The target is a hydroxymyristoyl-ACP dehydratase from Geobacteraceae, a member of an enzyme family that removes water during fatty acid synthesis. The binder is an 88-residue helical miniprotein.

Target sequence: MESIFQPEPLVHSDPSEYLPHRNPFLFIDRVTSRDPGSGATGIKCVTYEPGGFLQVFLLEAMAQLGGIAAATQKGEGGFLASIDHAEFRREVRAGDCLIVSVRIIKSFGRLFLVEGEASVEGEQVATARLTLGVGKA

Starting binder sequence: MFFFFNFFALLIAHLYELAKQTKEEDHKKRIKKEAKKAKKLQIEIYEKQGISKKKVKKKQKKVFKRAKKFLKEEKKELKKDKKKKKKN

Co-folded model of the target and the binder:
Amino acid sequence: MESIFQPEPLVHSDPSEYLPHRNPFLFIDRVTSRDPGSGATGIKCVTYEPGGFLQVFLLEAMAQLGGIAAATQKGEGGFLASIDHAEFRREVRAGDCLIVSVRIIKSFGRLFLVEGEASVEGEQVATARLTLGVGKA
Amino acid sequence: MFFFFNFFALLIAHLYELAKQTKEEDHKKRIKKEAKKAKKLQIEIYEKQGISKKKVKKKQKKVFKRAKKFLKEEKKELKKDKKKKKKN
């Protein structure tokens, strides 16, 4: 899938600039677009390493992107408050280059309701609805 | 910058919670199976880093309890806001 033709300035494409996670706990290789308060998209390319990449890790990838989209200030922590729905349509395979995108559906107080999807070459791999909490860690 | 702590603790716990709320038996079994795979992988990763299984489980419980408490408190505040709007 082609990137947007005129992307908004992305302050950082490196997810570690938005998240304190380190490998193996960082499930997004690159953030390709970020619309604060609204959504984010990133790429995860699955390596040929033993142990693989479990399809449920896409839920964490979506949560990390949701946190990136919801972040307004440094020093705030975010966490997965609930998995409200999840569907997995196919296995994740080594060599897959997944496009993962999320959008913030509602925000109220410190809760963010997020819908996410992951796809490979237009084929849907997973979808989810998550509730994220944002606050002091 | 945003901080997410202990991804495995929250993911595994929420997957089991989702399974509990899932009524269709095949889907429930699928969710539990995936949660068990993630739990096994978490233990393997932390053992390679020299972190004991006991310490991992303790951290998991703590993080999950905080997440559930936060969610409960925020839902409570949401109900109070609805009451205020209805009165106005």

The site poses a mixed chemical problem. Its center is greasy: V56, F57 and L59 on a helix lie near F79, L80, A81 and I83 on a strand, and a binder must cover them with nonpolar side chains. Around this center the surface turns polar, with exposed strand backbone and the charged residues E60, D84, E91 and R110. In the starting design, binder helix 1 lays a row of phenylalanines and leucines over the greasy center. Helix 2 runs past V56, L54 and F57, and helix 3 reaches F79, L111 and F108, with E74 forming a salt bridge to target R110.

All structures and all changes in binding described here are computed predictions; none is a laboratory measurement. Each variant is compared with the parent sequence, meaning the best design so far, which at first is the starting design.

Variant 1: L18S

The mutation replaces L18, on binder helix 1, with serine. In the parent sequence this leucine makes only light contact with target I83, D84 and A86, at the border between the greasy strand and its polar end. The variant ranks far worse, and the parent sequence is kept. The model no longer places the binder with confidence, so no new contacts can be read for S18. A likely reason is that serine is too small and too polar to replace the nonpolar surface that leucine offers.

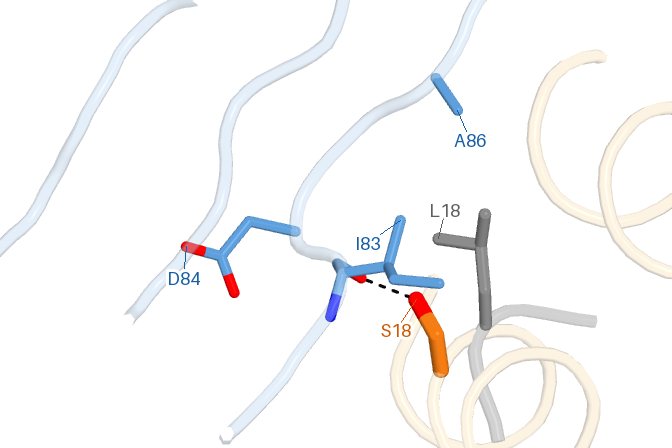
Close-up of L18S, with the old side chain in gray, the new one in orange and target residues I83, D84 and A86 in blue. Dashes in these pictures mark polar contacts in a single prediction; the text follows the consensus of the predictions, so the two can differ.

Variant 2: F8M

Here F8, on helix 1, becomes methionine. The phenylalanine lies against target F25 and F57. The predicted effect is neutral, and the parent sequence stays in place. M8 keeps its contact with F57 but loses F25, while the binder shifts slightly and contacts made by F2, F7 and A67 to E76, F57 and F79 disappear. Methionine is also large and nonpolar, which probably explains why the exchange is tolerated.

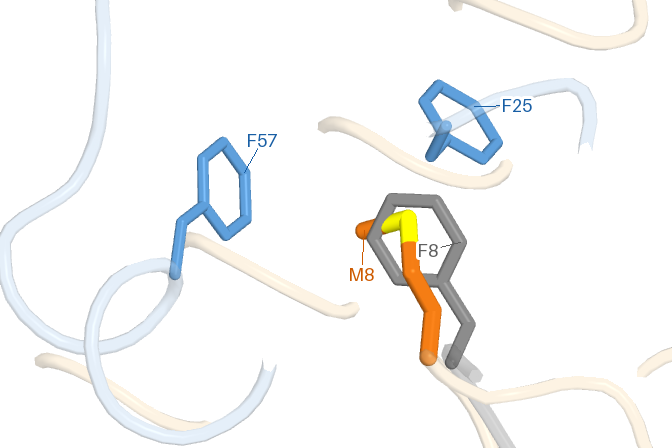
Close-up of F8M beside target residues F25 and F57.

Variant 3: K37R

This mutation exchanges one positive side chain for another on helix 2, where K37 rests against target L54. The variant ranks level with the parent sequence, which is retained. In the new model R37 leaves L54 and forms a salt bridge with target E91. The binder also moves: L18 now touches A86 and E34 touches F88, but E34 comes near the like-charged E91, and F2 loses E76. The added attraction may be offset by these other changes, since the positive charge itself is not new.

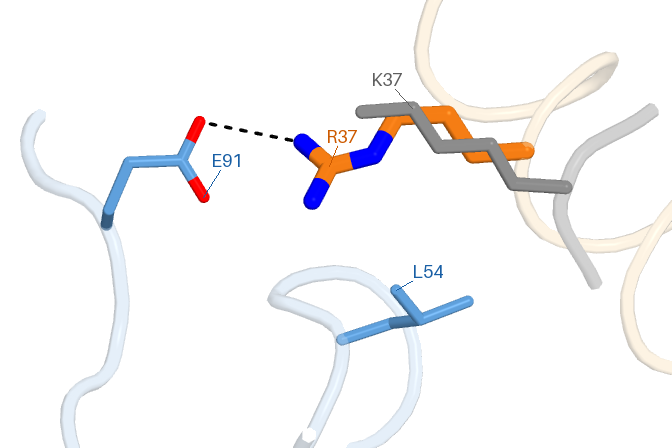
Close-up of K37R with target residues L54 and E91.

Variant 4: L18V

Position 18 is changed again, this time to valine, which stays nonpolar but is shorter than leucine. The side chain being replaced is the same one that lightly touches target I83, D84 and A86. The mutation is predicted to destabilize the complex by a large margin, so L18 remains. Once more the model gives no trustworthy placement, and V18 has no contacts to report. Serine and valine share a small size, so lost reach is a plausible common cause.

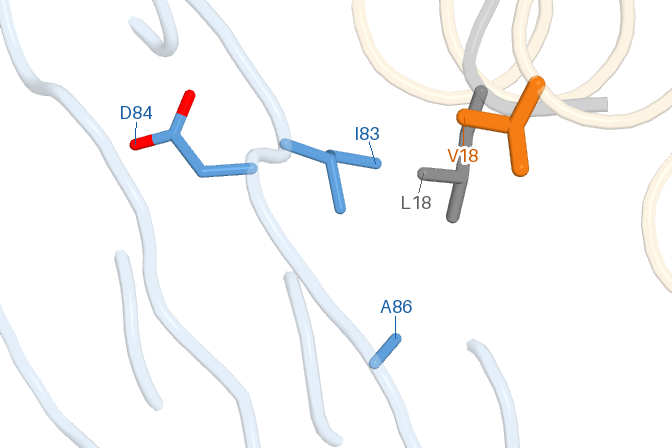
Close-up of L18V, with the variant laid onto the pose of the earlier design, near target residues I83, D84 and A86.

Variant 5: H14Y

H14 sits in the middle of helix 1, against the target strand. It contacts L80, A81, S82 and I83, and its side chain hydrogen-bonds to the backbone of L80 and A81. The mutation to tyrosine leaves the modelled interaction about as strong as before, and the parent sequence does not change. Y14 touches the same four residues and keeps a hydrogen bond to the backbone of A81, though not the one to L80. L18 gains A86 and F2 loses E76 as the binder shifts. One polar aromatic side chain replaces another, which fits the small effect.

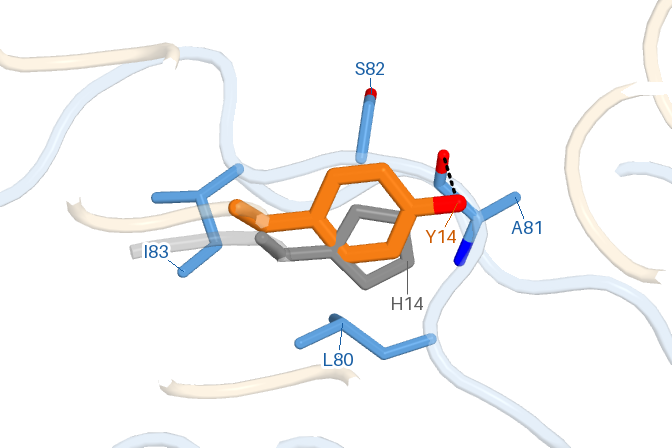
Close-up of H14Y along target strand residues L80, A81, S82 and I83.

Variant 6: E34F

On helix 2, E34 lies against target V56, and the mutation replaces it with phenylalanine. On paper, a greasy ring beside a valine looks reasonable. The variant ranks far worse, and E34 is kept. No reliable arrangement of the complex is predicted, so what F34 would touch is unknown. The likely difficulty is the swap of a charged side chain for a bulky nonpolar one, although the contacts cannot show where the strain arises.

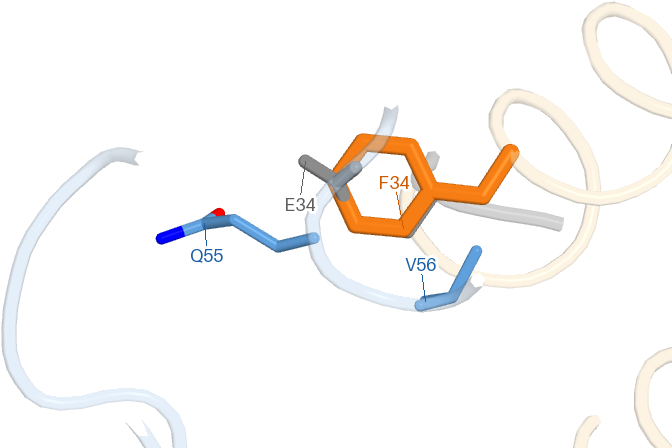
Close-up of E34F near target residues Q55 and V56.

Variant 7: F2Y and L15K

Two mutations are made together on helix 1. F2, near its start, touches target E76, while L15 is buried against V56 and I83. F2 becomes tyrosine and L15 becomes lysine. The predicted effect is strongly negative, and neither change is carried forward. The model loses its confident placement, leaving no contacts for Y2 or K15. A positive charge facing two nonpolar residues is the more suspicious change, but the pair is not separated, so neither mutation can be blamed alone.

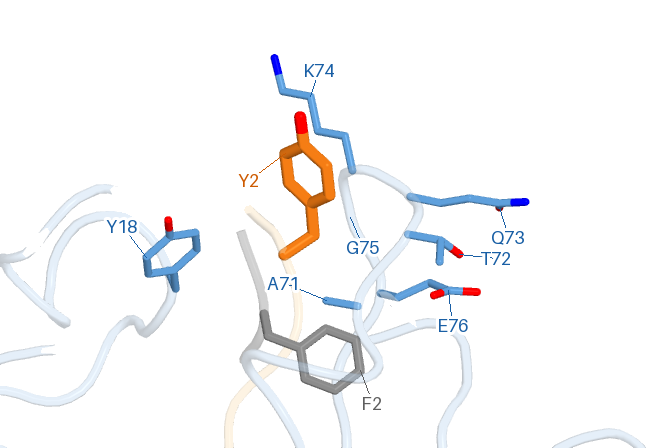
Close-up of the F2Y mutation, with target residue Y18 and the stretch from A71 to E76.

Variant 8: F7D and L15R

This is another double change on helix 1. F7 contacts target F27, F57 and E60, and L15 again covers V56 and I83. Aspartate replaces the first and arginine the second. The variant ranks far worse, and the parent sequence is unchanged. As before, the complex cannot be placed dependably. Both mutations put charge where the parent sequence has a nonpolar side chain, and D7 would also carry the same charge as nearby E60. Either change could be responsible, or both.

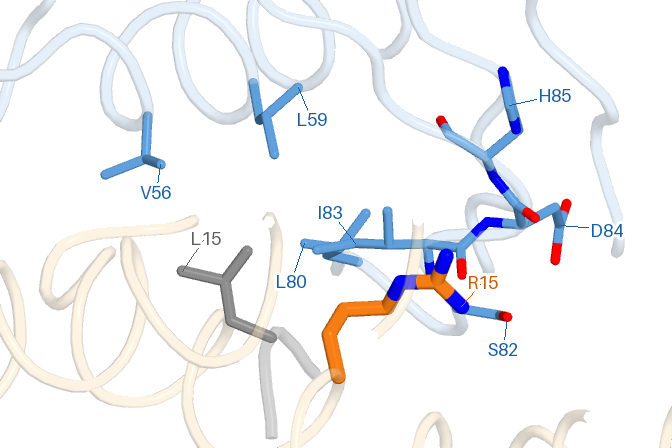
Close-up of the L15R mutation, with the variant laid onto the pose of the earlier design, near target residues V56, L59, L80 and I83.

Variant 9: F70H

F70, on helix 3, touches target F79, R110, L111 and G133. The mutation gives histidine, a smaller and more polar ring. No clear change in predicted binding follows, and F70 stays. H70 holds on to F79 only. Elsewhere, R30 forms a salt bridge with target E87 and E34 reaches F88, while F2 loses E76 and L10 loses F79. The new contacts on helix 2 may compensate for those lost around position 70.

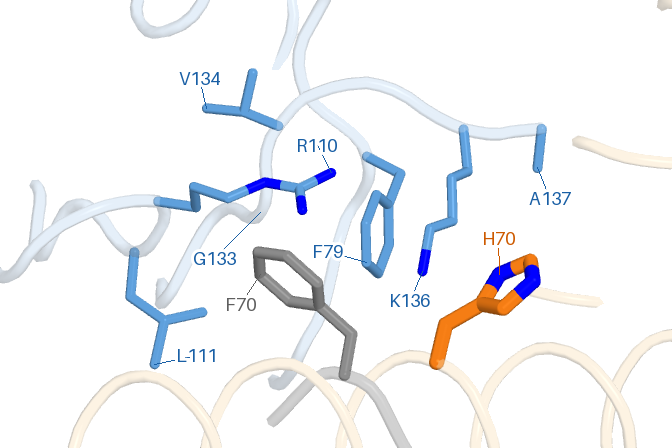
Close-up of F70H with target residues F79, R110, L111 and G133.

Variant 10: H14A

The next mutation cuts H14 back to alanine. The histidine has its two hydrogen bonds to the backbone of target L80 and A81, besides its contacts with L80, A81, S82 and I83. The variant ranks better and becomes the new parent sequence. A14 touches only L80 and I83, and F2 and F70 lose E76 and L111 as the binder shifts. The gain therefore comes despite fewer listed contacts. One inference is that a small nonpolar side chain avoids the cost of burying a polar one here, which tyrosine, still large and polar, does not.

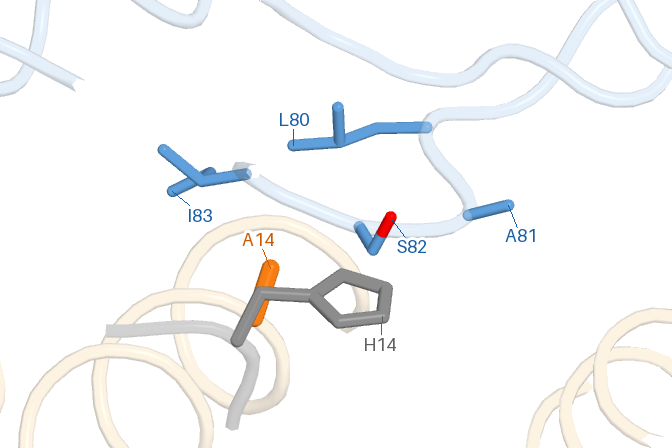
Close-up of H14A against target residues L80, A81, S82 and I83.

Variant 11: Q49W

With A14 in place, Q49 near the end of helix 2 is changed to tryptophan. The glutamine has no lasting contact with the target. The modelled interaction is essentially unchanged in strength, and Q49 is retained. W49 does reach target P24, and the binder shifts a little. A large aromatic side chain can gain a contact at the edge of an interface without a predicted benefit, perhaps because little surface is buried there.

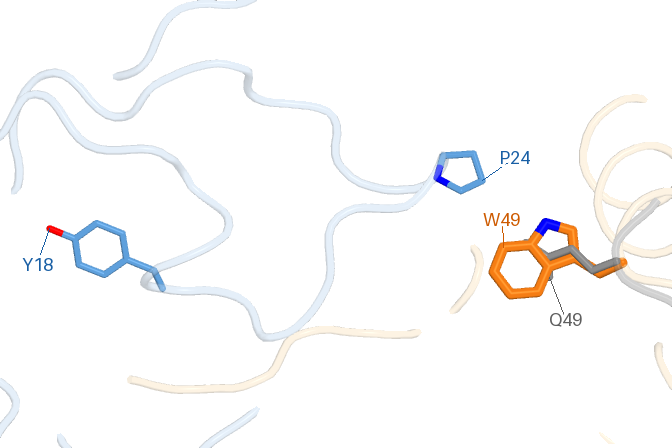
Close-up of Q49W near target residues Y18 and P24.

Variant 12: N6G

N6 is on helix 1 between F5 and F7, and it makes no stable contact with the target. The mutation removes its side chain, leaving glycine. The variant ranks worse, and N6 is kept. G6 has no contact either, although the binder moves. Since nothing is lost directly at the interface, the cause may lie within the binder: glycine is flexible and tends to weaken a helix, and this helix carries the main greasy contacts.

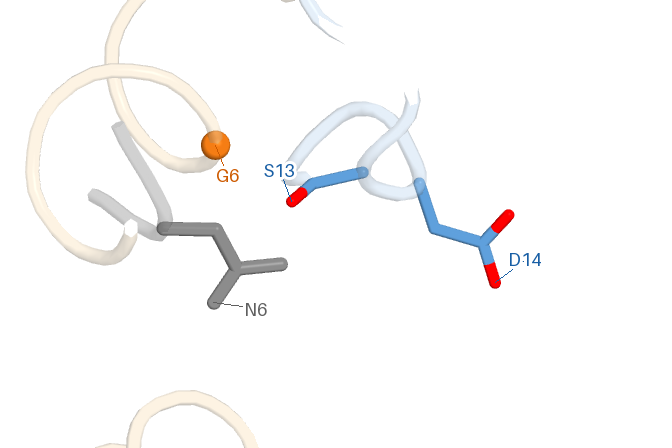
Close-up of N6G, with the old binder laid onto the new pose, near target residues S13 and D14.

Variant 13: L18Y

Position 18 now receives tyrosine. In the current parent sequence, L18 touches only target I83. The mutation is predicted to stabilize the complex, and the variant becomes the new parent sequence, carrying both A14 and Y18. Y18 covers I83, D84, H85 and A86, and its side chain hydrogen-bonds to H85 and to the backbone of A86. E34 also comes near the like-charged E91, an apparent cost. Tyrosine probably suits this border because it offers both a broad ring and a polar hydroxyl.

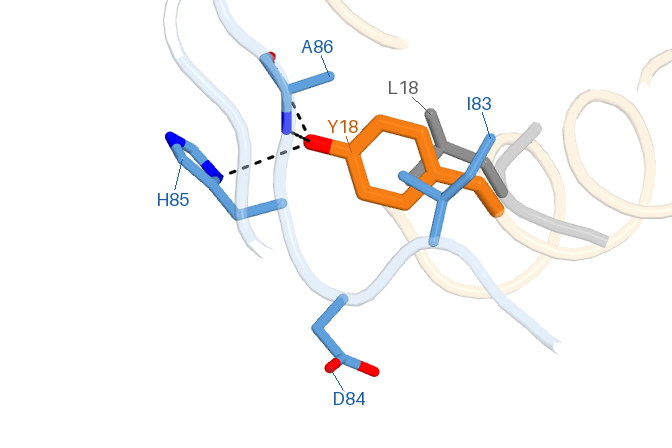
Close-up of L18Y with target residues I83, D84, H85 and A86.

Variant 14: L78F

L78, on helix 3, lies against target F108. The mutation puts a phenylalanine there, so that two aromatic rings face each other. The predicted effect is close to zero, and L78 remains. F78 contacts the same F108, with a modest shift of the binder. One nonpolar side chain replaces another, and aromaticity by itself appears to add little.

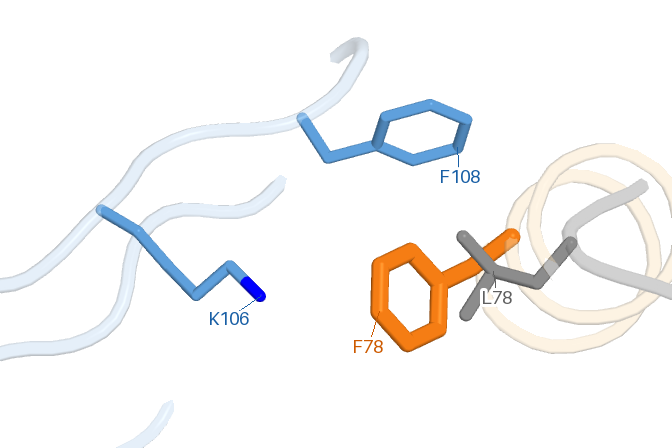
Close-up of L78F near target residues K106 and F108.

Variant 15: L78H

The same leucine is now changed to histidine, which is also a ring but a polar one. The variant ranks better and is carried forward, so the parent sequence holds A14, Y18 and H78. H78 still touches F108, and the only other listed change is that I45 loses target F25. These contacts do not explain the improvement. Histidine's polarity may suit a partly exposed position better than leucine or phenylalanine, but this remains a guess.

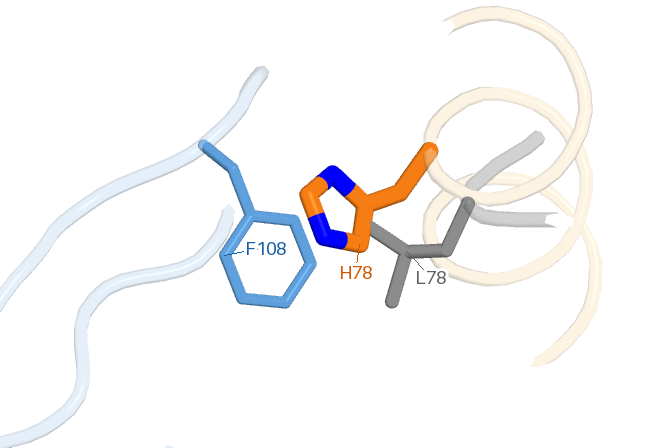
Close-up of L78H beside target residue F108.

Variant 16: Y18L

This mutation returns position 18 to leucine while A14 and H78 stay. Y18 contacts I83, D84, H85 and A86 and holds its hydrogen bonds to H85 and to the backbone of A86. The modelled interaction gets weaker, and Y18 is kept. L18 touches only I83, though F7 gains F57. The reversal agrees with the earlier comparison of the two residues: leucine covers the nonpolar part of this border but cannot form the hydrogen bonds.

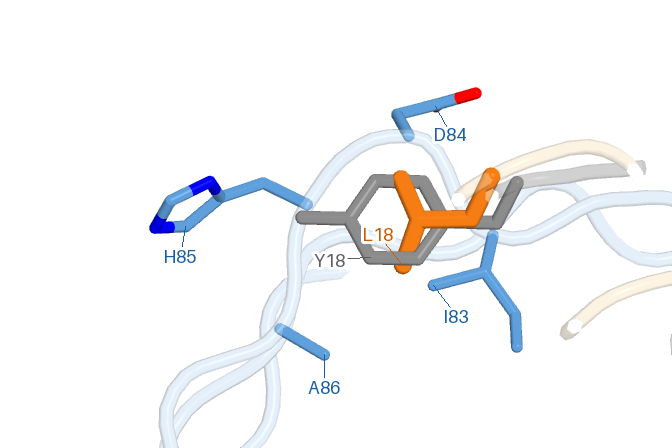
Close-up of Y18L with target residues I83, D84, H85 and A86.

Variant 17: M1S and K86L

Two mutations are combined at opposite ends of the chain. M1, in the loop before helix 1, and K86, near the end of helix 3, both lack a stable target contact in the parent sequence. They become serine and leucine. The variant ranks better and replaces the parent sequence. The backbone of S1 now hydrogen-bonds with the backbone of target K136 and A137, and F4 gains G77, G78 and K136. L86 still touches nothing on the target. The new contacts lie near S1, but the pair is not tested separately, so the credit stays shared.

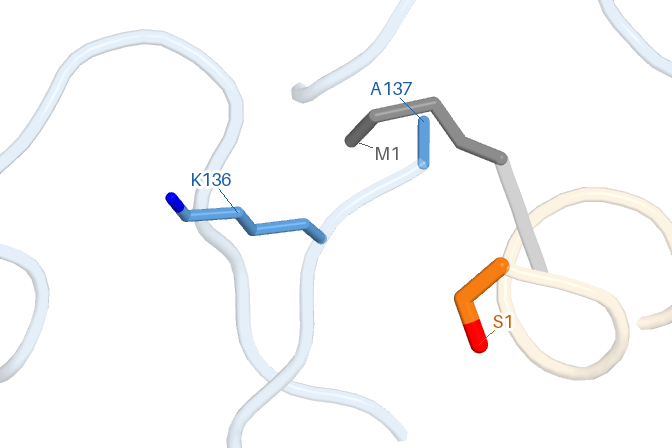
Close-up of the M1S mutation, with the old binder laid onto the new pose, near target residues K136 and A137.

The best design overall is this one, carrying M1S, H14A, L18Y, L78H and K86L. It ranks far better than the starting design, and its interface is modelled with confidence.

Final binder sequence: SFFFFNFFALLIAALYEYAKQTKEEDHKKRIKKEAKKAKKLQIEIYEKQGISKKKVKKKQKKVFKRAKKFLKEEKKEHKKDKKKKLKN

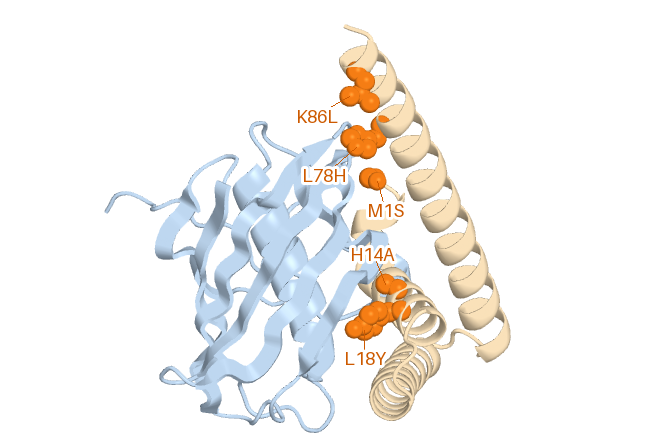
The whole final complex, with the target in pale blue, the binder in pale orange and the side chains that differ from the start as orange spheres.

What this target wants from a binder

The predictions favor a nonpolar helix over the greasy center. In the final model F7, F8, L10, L11 and L15 cover F27, V56, F57, L59, F79 and I83. Position 8 accepts methionine as well as phenylalanine. Charge at position 15 is best avoided, but that advice is tentative, because both charged variants there carry a second mutation.

Position 14, facing L80 and I83, favors a small nonpolar side chain; histidine and tyrosine are predicted to do less well despite their hydrogen bonds. Position 18 favors tyrosine, which spans I83 to A86 and can bond to H85 and the backbone of A86. Leucine is second, and serine and valine are strongly disfavored, at least in the starting design.

On helix 2, position 34 keeps glutamate over phenylalanine, even with E91 nearby. Lysine and arginine serve equally at 37, and tryptophan at 49 brings no predicted gain. On helix 3, position 70 tolerates phenylalanine or histidine, and position 78 favors histidine over leucine or phenylalanine, for reasons the contacts leave open. E74 pairs with R110 throughout the start and final models, a sensible charge match that no variant tests.

Finally, glycine at position 6 is disfavored even though that residue touches nothing, so the helix itself deserves protection. The serine at position 1 and leucine at position 86 are favored only as a pair. Across the site, the predictions reward side chains that match their local surroundings more than they reward the number of contacts.